# Designing a minibinder for D-tyrosyl-tRNA(Tyr) deacylase

The target is bacterial D-tyrosyl-tRNA(Tyr) deacylase.

Target sequence: MISHVVMWKLKNISEGDEVVRRLKNLEGKIPGLISIEAGADTNRSDAAWDVVLISTHESKDALDSYQVHPDHMEVKKFIGSVAAERAVVDFSGS

Starting binder: MSEELEAFRRNAKFTFTNFDDRGTTTTTTTTYEELARGRGSSREQAAFRALVAIVERFFARRRQ

The predicted pose of the binder on its target:
């Protein structure tokens, strides 16, 4: 099982709710995706990130498939148009 | 519980991406150990702390 944690800083924080909506819409649509959680952060400090995603995947192969799945690619394209930064941690665990 | 955190620290892969106005992206991949040693930019250090905090809260919520 692979955990995938992603944070984004957006060019305009007003886009945060739409990013979250699109991320949550992936739940139940991608084989090997176990769970997905997303939320927008309203904290305004320099350490604050605007959107957080936490997803779990059955395997590394499942995570790789998720990354290139057509539904995810559409979300990635939208986020890429509104994001300034992305930070990711991937780890295996129980 | 600490076994999960030790495994995380040993195995985690951190990836940072910046999107500039010209459509160019810059991506850096590194380890927990390098970041804990203070390597990387101040922005990467801030992201590292935020990600670790999220992961620690995630483990605490699962009680594993």
């Amino acid at each position: 099982m692979i955990s995938h944690v992603v944070m984004w800083k957006l060019k305009n924080i007003s886009e945060g709710d739409e990013v979250v909506r699109r991320l949550k819409n992936l739940e139940g649509k991608i084989p090997g995706l176990i769970s997905i959680e997303a939320g927008a952060d309203t904290n305004r400090s320099d350490a604050a990130w605007d959107v957080v995603l936490i997803s779990t995947h059955e395997s590394k192969d499942a995570l790789d498939s998720y990354q290139v799945h057509p539904d995810h690619m559409e979300v990635k394209k939208f986020i890429g148009s509104v994001a300034a930064e992305r930070a990711v941690v991937d780890f295996s665990g129980s | 519980m600490s076994e999960e955190l030790e495994a995380f620290r040993r195995n985690a892969k951190f990836t940072f991406t910046n999107f500039d106005d010209r459509g160019t992206t810059t991506t850096t991949t590194t380890t927990y150990e390098e970041l804990a040693r203070g390597r990387g930019s101040s922005r990467e250090q801030a992201a590292f702390r935020a990600l670790v905090a999220i992961v620690e809260r995630f483990f605490a919520r699962r009680r594993q």

All structures and outcomes here are computed predictions, not measurements.

## Variant 1

Q: With binder replacements Phe16 to Leu and Phe59 to Lys, is predicted binding stronger or weaker than for the baseline, initially the starting design?

A: Much weaker, so the baseline stays. Phe16, on the binder's first strand, rests against target Ala87, and Phe59, on its third helix, against target Phe91. The variant has no reliable docking position, perhaps because both nonpolar contacts lose an aromatic ring.

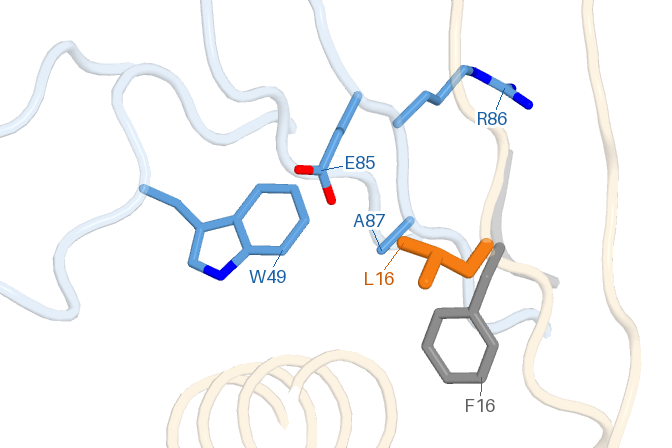
Phe16 to Leu near target Trp49 and Ala87, with the old side chain gray, the new one orange and target residues blue. Only one of the repeated predictions is pictured each time, with dashes for its possible hydrogen bonds; the discussion ignores those that don't recur across predictions.

## Variant 2

Q: Are Phe16 to Gly, Phe19 to Tyr, Ala50 to Leu and Phe58 to Leu together predicted to be enhancing, neutral or detrimental?

A: Strongly detrimental, with no dependable complex. In the baseline, these positions touch target Ala87, the Ala83–Arg86 stretch, Met7 and Ile54, respectively. Glycine may loosen the strand, and Leu50 may crowd target Met7.

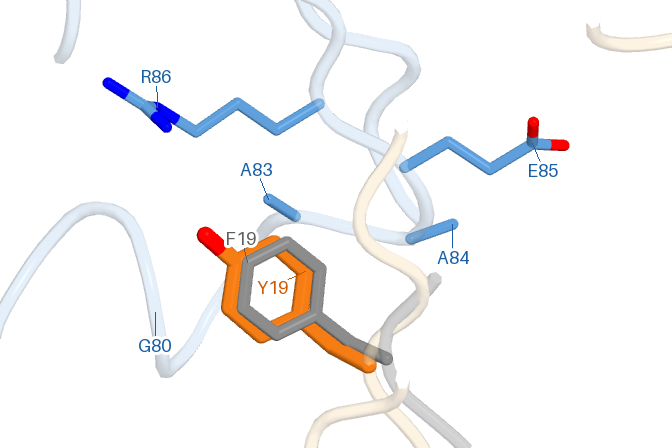
Phe19 to Tyr beside target Ala83 through Arg86.

## Variant 3

Q: Do Phe8 to Trp, Phe14 to Val, Ile54 to Leu and Phe59 to Ala leave predicted binding unchanged?

A: No, it falls sharply, and the binder's placement becomes uncertain. The three phenylalanines cover target Val89 and Phe91, while binder Ile54 meets target Met7, Val52 and Ile54. Reshaping so much hydrophobic surface probably spoils the fit.

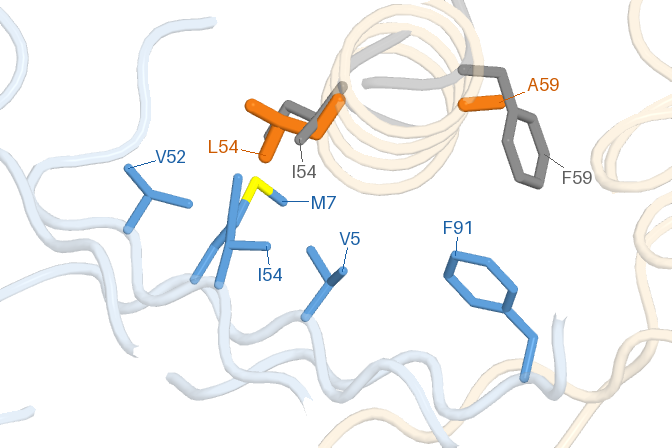
Ile54 to Leu and Phe59 to Ala near target Met7, Val52, Ile54 and Phe91.

## Variant 4

Q: What is the predicted effect of Ala7 to Glu, Lys13 to Thr, Phe19 to Ile and Phe58 to Trp?

A: Positive, and all four enter the baseline. Phe58 touched only target Ile54, whereas the larger Trp58 also reaches target Ser3, Thr56 and Phe91. Ile19 contacts less than Phe19 did, but keeps the backbone hydrogen bond to target Ala84, as Thr13 does to target Asp90. Glu7 only grazes the target's tail, while the unchanged binder Asn11 gains hydrogen bonds to target Ser92. No single replacement can claim the gain.

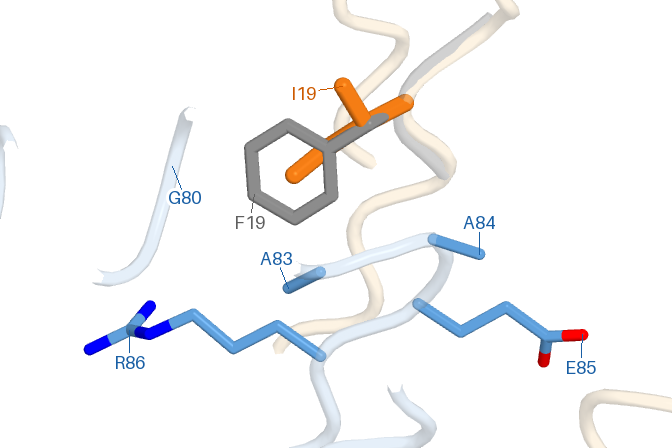
Phe19 to Ile beside target Ala83 through Arg86.

## Variant 5

Q: Is a variant with Phe8 to Pro, Phe14 to Ser, Arg43 to Leu and Ala47 to Gly a stronger or weaker predicted binder?

A: Far weaker, with no convincing bound arrangement. Leucine cannot reproduce Arg43's salt bridge to target Glu85. The other replacements strip side-chain cover from target Val89, Phe91 and Trp49, and proline and glycine also tend to destabilize helices.

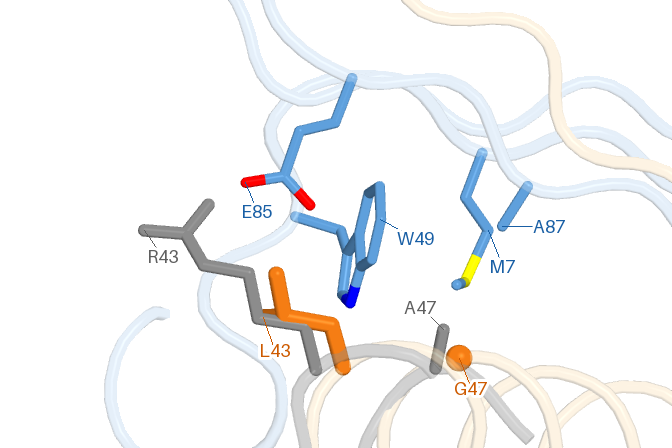
Arg43 to Leu and Ala47 to Gly, overlaid on the baseline pose near target Trp49 and Glu85.

## Variant 6

Q: How would you classify the predicted effect of Asn11 to Thr with Asn18 to Leu?

A: Strongly enhancing, and both join the baseline. On the first helix, Thr11 keeps a hydrogen bond to the backbone of target Ser92, giving up Asn11's other Ser92 bond and its contact with target Phe91. On the strand, Leu18 settles against target Glu85, which Asn18 only brushed. Binder Trp58 also gains a hydrogen bond to target Glu37. Better packing may outweigh the lost bond.

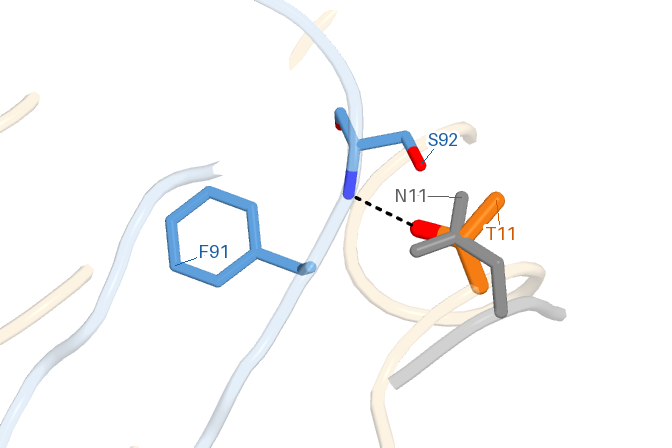
Asn11 to Thr beside target Phe91 and Ser92.

## Variant 7

Q: Does predicted binding stay the same with Glu7 to Leu, Ala12 to Asp, Thr17 to Trp and Ile54 to Trp?

A: No, it drops steeply, leaving no trustworthy pose. Tryptophan may be too large where binder Ile54 fits against target Met7 and Val52. Asp12 could also put a negative charge near target Asp90.

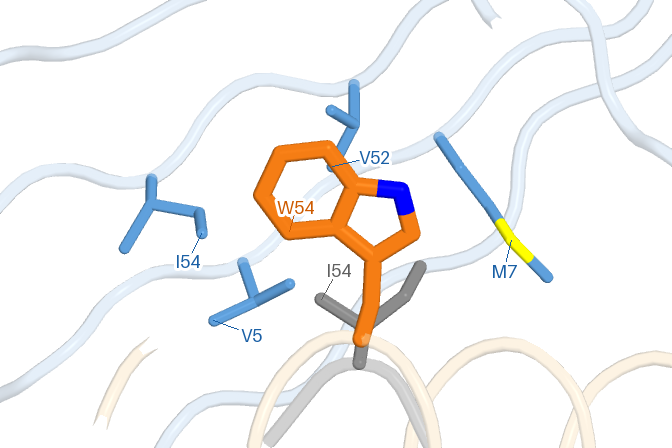
Ile54 to Trp near target Val5, Met7, Val52 and Ile54.

## Variant 8

Q: What is the predicted effect of Thr11 to Glu, Arg43 to Lys, Val55 to Trp and Phe59 to Ile?

A: Negative, by a wide margin. Glu11 loses the hydrogen bond to target Ser92, Ile59 loses touch with target Phe91, and binder Trp58 loses its bond to target Glu37. Lys43 preserves the salt bridge to target Glu85. Trp55 still meets target Phe91, though its bulk may displace its neighbors.

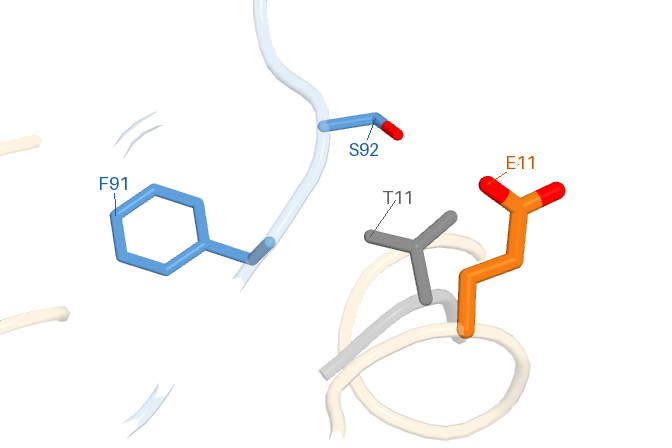
Thr11 to Glu near target Phe91 and Ser92.

## Variant 9

Q: Do Glu4 to Asp and Thr26 to Val make a stronger or weaker predicted binder?

A: Neither, about on par, so they are not kept. Position 4, on the first helix, and position 26, on the second strand, make no lasting target contact before or after.

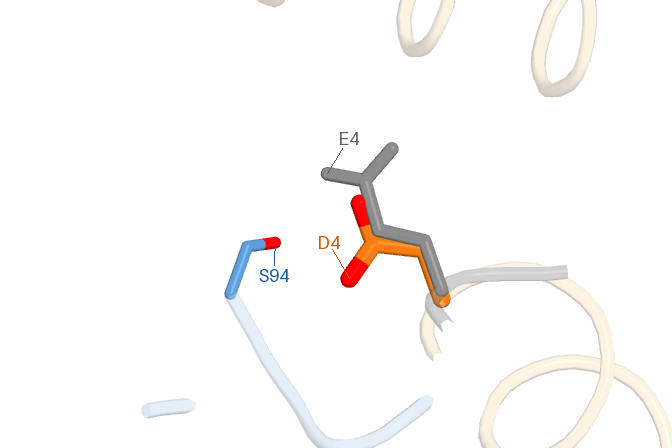
Glu4 to Asp near target Ser94.

## Variant 10

Q: Is Glu6 to Arg with Glu34 to Ala expected to be enhancing, neutral or detrimental?

A: Highly detrimental, with docking left uncertain. Neither helical glutamate steadily touches the target, so contacts do not explain this. Effects on the binder's fold or overall charge are possible.

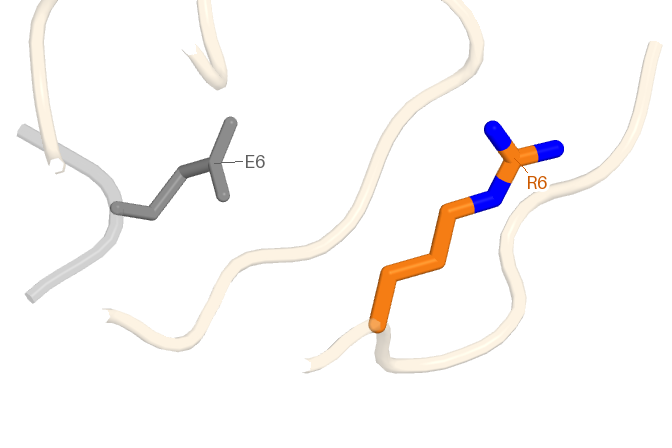
Glu6 to Arg overlaid on the baseline pose, with no target residue close enough to draw.

## Variant 11

Q: Do Glu7 to Met, Ala12 to Met, Phe14 to Leu and Arg62 to His leave modelled binding unchanged?

A: No, it goes far down, and no credible complex emerges. Of the original residues, only Phe14 makes a firm contact, with target Val89. Leucine may fill that space poorly, or methionine may crowd the loop where Ala12 skims target Val89 through Phe91.

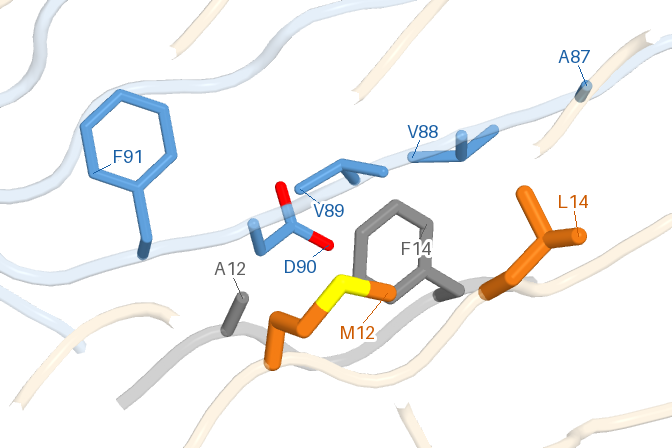
Ala12 to Met and Phe14 to Leu along target Ala87 through Phe91.

## Variant 12

Q: What is the expected effect of Ala12 to Gly, Phe14 to Leu, Arg43 to Lys and Val55 to His?

A: Strongly negative, without a settled pose. Lys43 kept its salt bridge in variant 8, so suspicion falls more on the recurring Leu14, a floppier loop, or polar histidine where Val55 meets target Phe91.

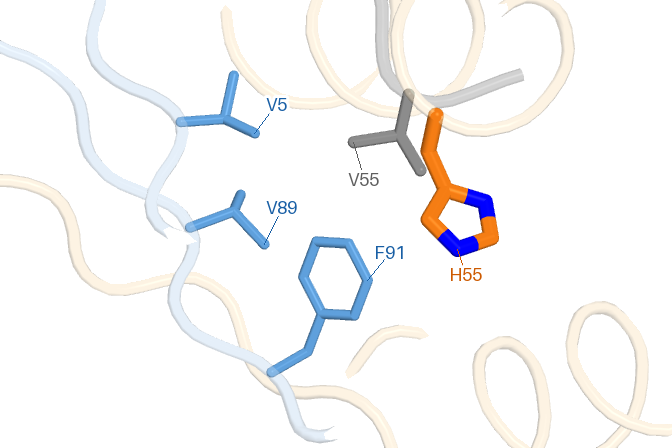
Val55 to His near target Val5, Val89 and Phe91.

## Variant 13

Q: Is the variant with Glu4 to Asp and Thr17 to Asp predicted to bind more strongly or more weakly?

A: Neither, and the baseline stands. Asp17 keeps the backbone hydrogen bond to target Arg86 and adds a salt bridge to it. However, binder Ile19 shifts from target Ala83 and Ala84 to Glu85, and binder Ala47 leaves target Trp49. Gains and losses may cancel.

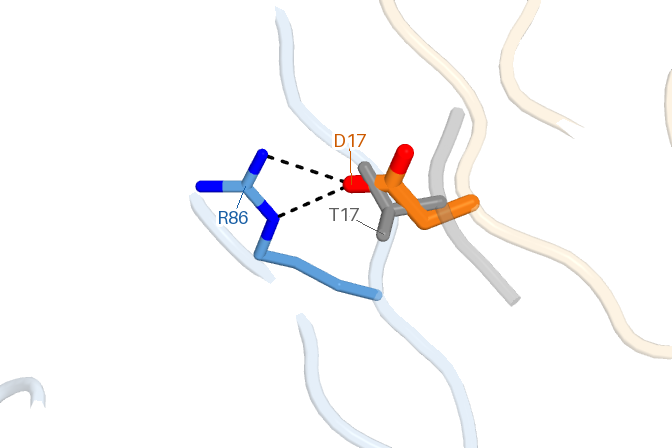
Thr17 to Asp beside target Arg86.

## Variant 14

Q: How would you classify the predicted effect of Phe8 to Gln, Ala12 to His, Phe16 to Leu and Arg62 to Asn?

A: Severely detrimental, with no reliable placement. Polar glutamine is probably a poor substitute for Phe8 against target Val89 and Phe91. Leu16, as in variant 1, also removes the ring beside target Ala87.

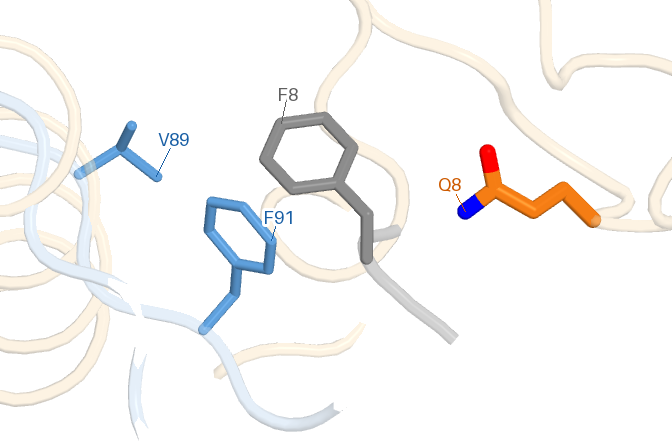
Phe8 to Gln overlaid on the baseline pose near target Val89 and Phe91.

## Variant 15

Q: Is predicted binding unchanged by Thr17 to Glu, Ile19 to Tyr, Leu51 to Phe and Trp58 to Glu?

A: No, it goes down. Glu17 gains a salt bridge to target Arg86, Tyr19 extends to target Gly80 and Arg86, and Phe51 adds target Val5. But Glu58 trades tryptophan's packing and hydrogen bond for a negative charge near target Glu37, and binder Phe8 loses target Val89. Repulsion plausibly outweighs the additions.

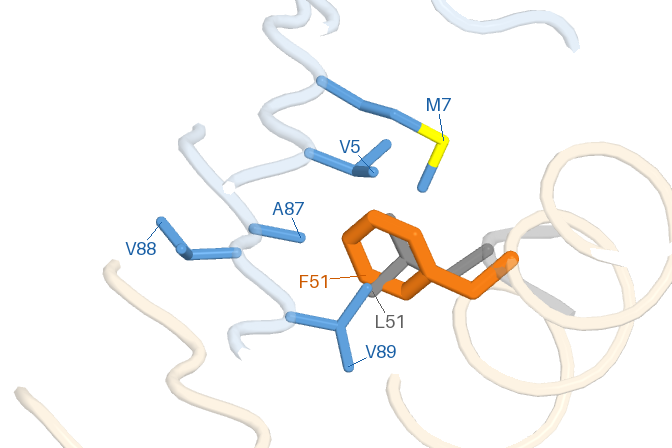
Leu51 to Phe among target Val5, Met7 and Ala87 through Val89.

## Variant 16

Q: How do Glu7 to Tyr and Phe14 to Tyr affect predicted binding?

A: Negatively, and severely so. Tyr7 leans on target Ser92, and Tyr14 still meets target Val89. Yet binder Thr11 loses its hold on target Ser92, and binder Ile54 loses target Met7. Tyr7 may displace Thr11, or Tyr14's hydroxyl may suit its nonpolar surroundings badly.

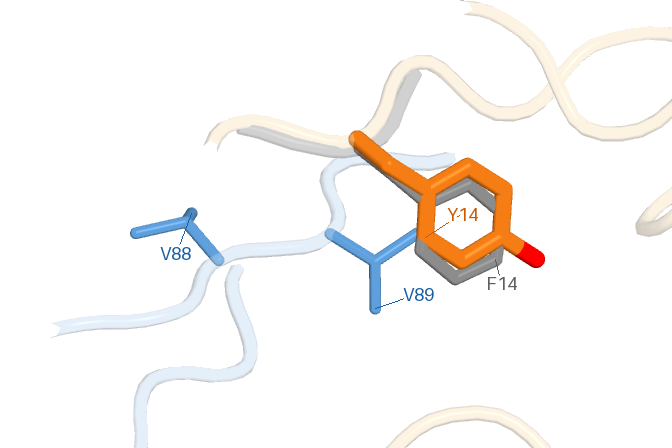
Phe14 to Tyr beside target Val88 and Val89.

## Variant 17

Q: Do Thr11 to Asn, Leu18 to Arg, Thr25 to Ile and Trp58 to His give stronger or weaker predicted binding?

A: Much weaker. Asn11 regains its earlier contacts, but Arg18 only skims target Ala84 and Glu85, and binder Ile19 stops packing against target Ala83 and Ala84. His58 retains only target Ile54, and Ile25 makes no steady contact. Losing both replacements from variant 6 probably contributes.

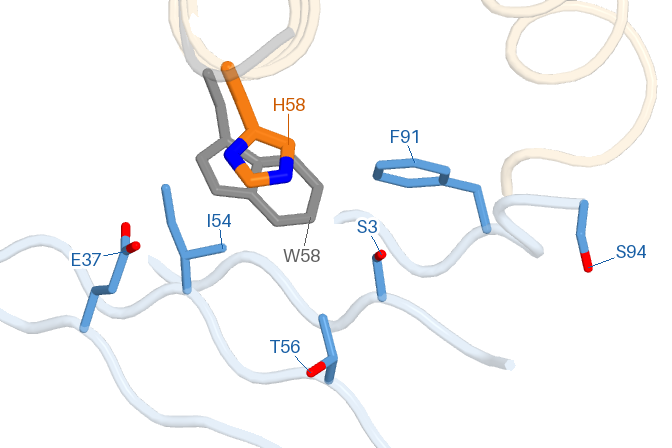
Trp58 to His near target Ser3, Glu37, Ile54, Thr56 and Phe91.

## Variant 18

Q: Is Ile19 to Leu with Trp58 to Ser predicted to be enhancing, neutral or detrimental?

A: Neutral, so neither is adopted. Ser58 gives up all of tryptophan's contacts. Leu19 moves its packing and hydrogen bond to target Glu85, and binder Ile54 gains target Ile54. Either these shifts compensate, or Trp58 matters less than its contacts suggest.

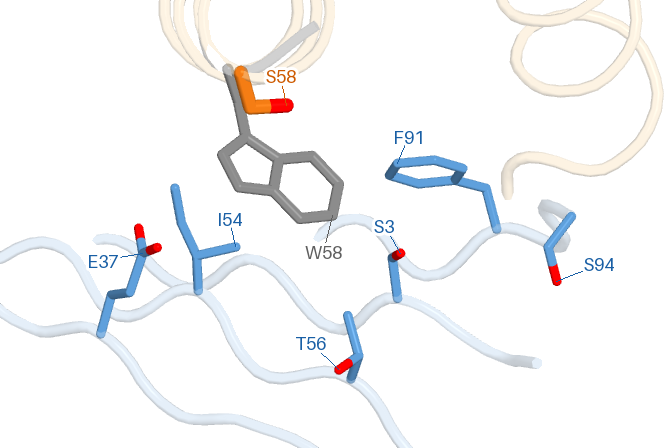
Trp58 to Ser near target Ser3, Glu37, Ile54, Thr56 and Phe91.

## What the predictions favor

The best design is variant 6, with much stronger predicted binding than the start. It carries Ala7 to Glu, Asn11 to Thr, Lys13 to Thr, Asn18 to Leu, Phe19 to Ile and Phe58 to Trp.

Final binder: MSEELEEFRRTATFTFTLIDDRGTTTTTTTTYEELARGRGSSREQAAFRALVAIVERWFARRRQ

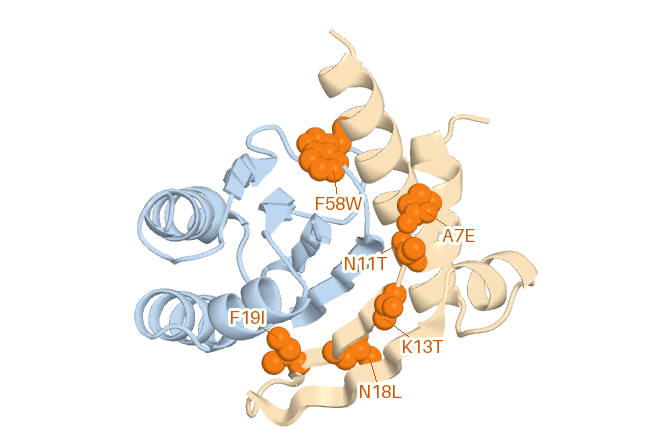
The final complex, with the target pale blue, the binder pale orange and the replaced side chains as orange spheres.

The predictions favor a binder strand whose residues 13, 15, 17 and 19 pair through their backbones with target Asp90, Val88, Arg86 and Ala84. Around it, they favor phenylalanine at binder positions 8, 14, 16 and 59, covering target Ala87, Val89 and Phe91. Every variant altering one of these fares far worse, though always with other replacements present.

On the binder's third helix, they favor small Ala47 and Ala50 and aliphatic Leu51, Ile54 and Val55 against the target's hydrophobic sheet, with Arg43 and Arg61 pairing with target Glu85 and Glu37. At the edges, they favor Thr11 together with Leu18. Trp58 fits well but appears dispensable.

The predictions argue against an acidic residue facing target Glu37, bulky side chains at binder positions 54 and 55, and polar ones in the hydrophobic patch. An added salt bridge to target Arg86 brings no evident gain, and even replacements away from the interface can be costly.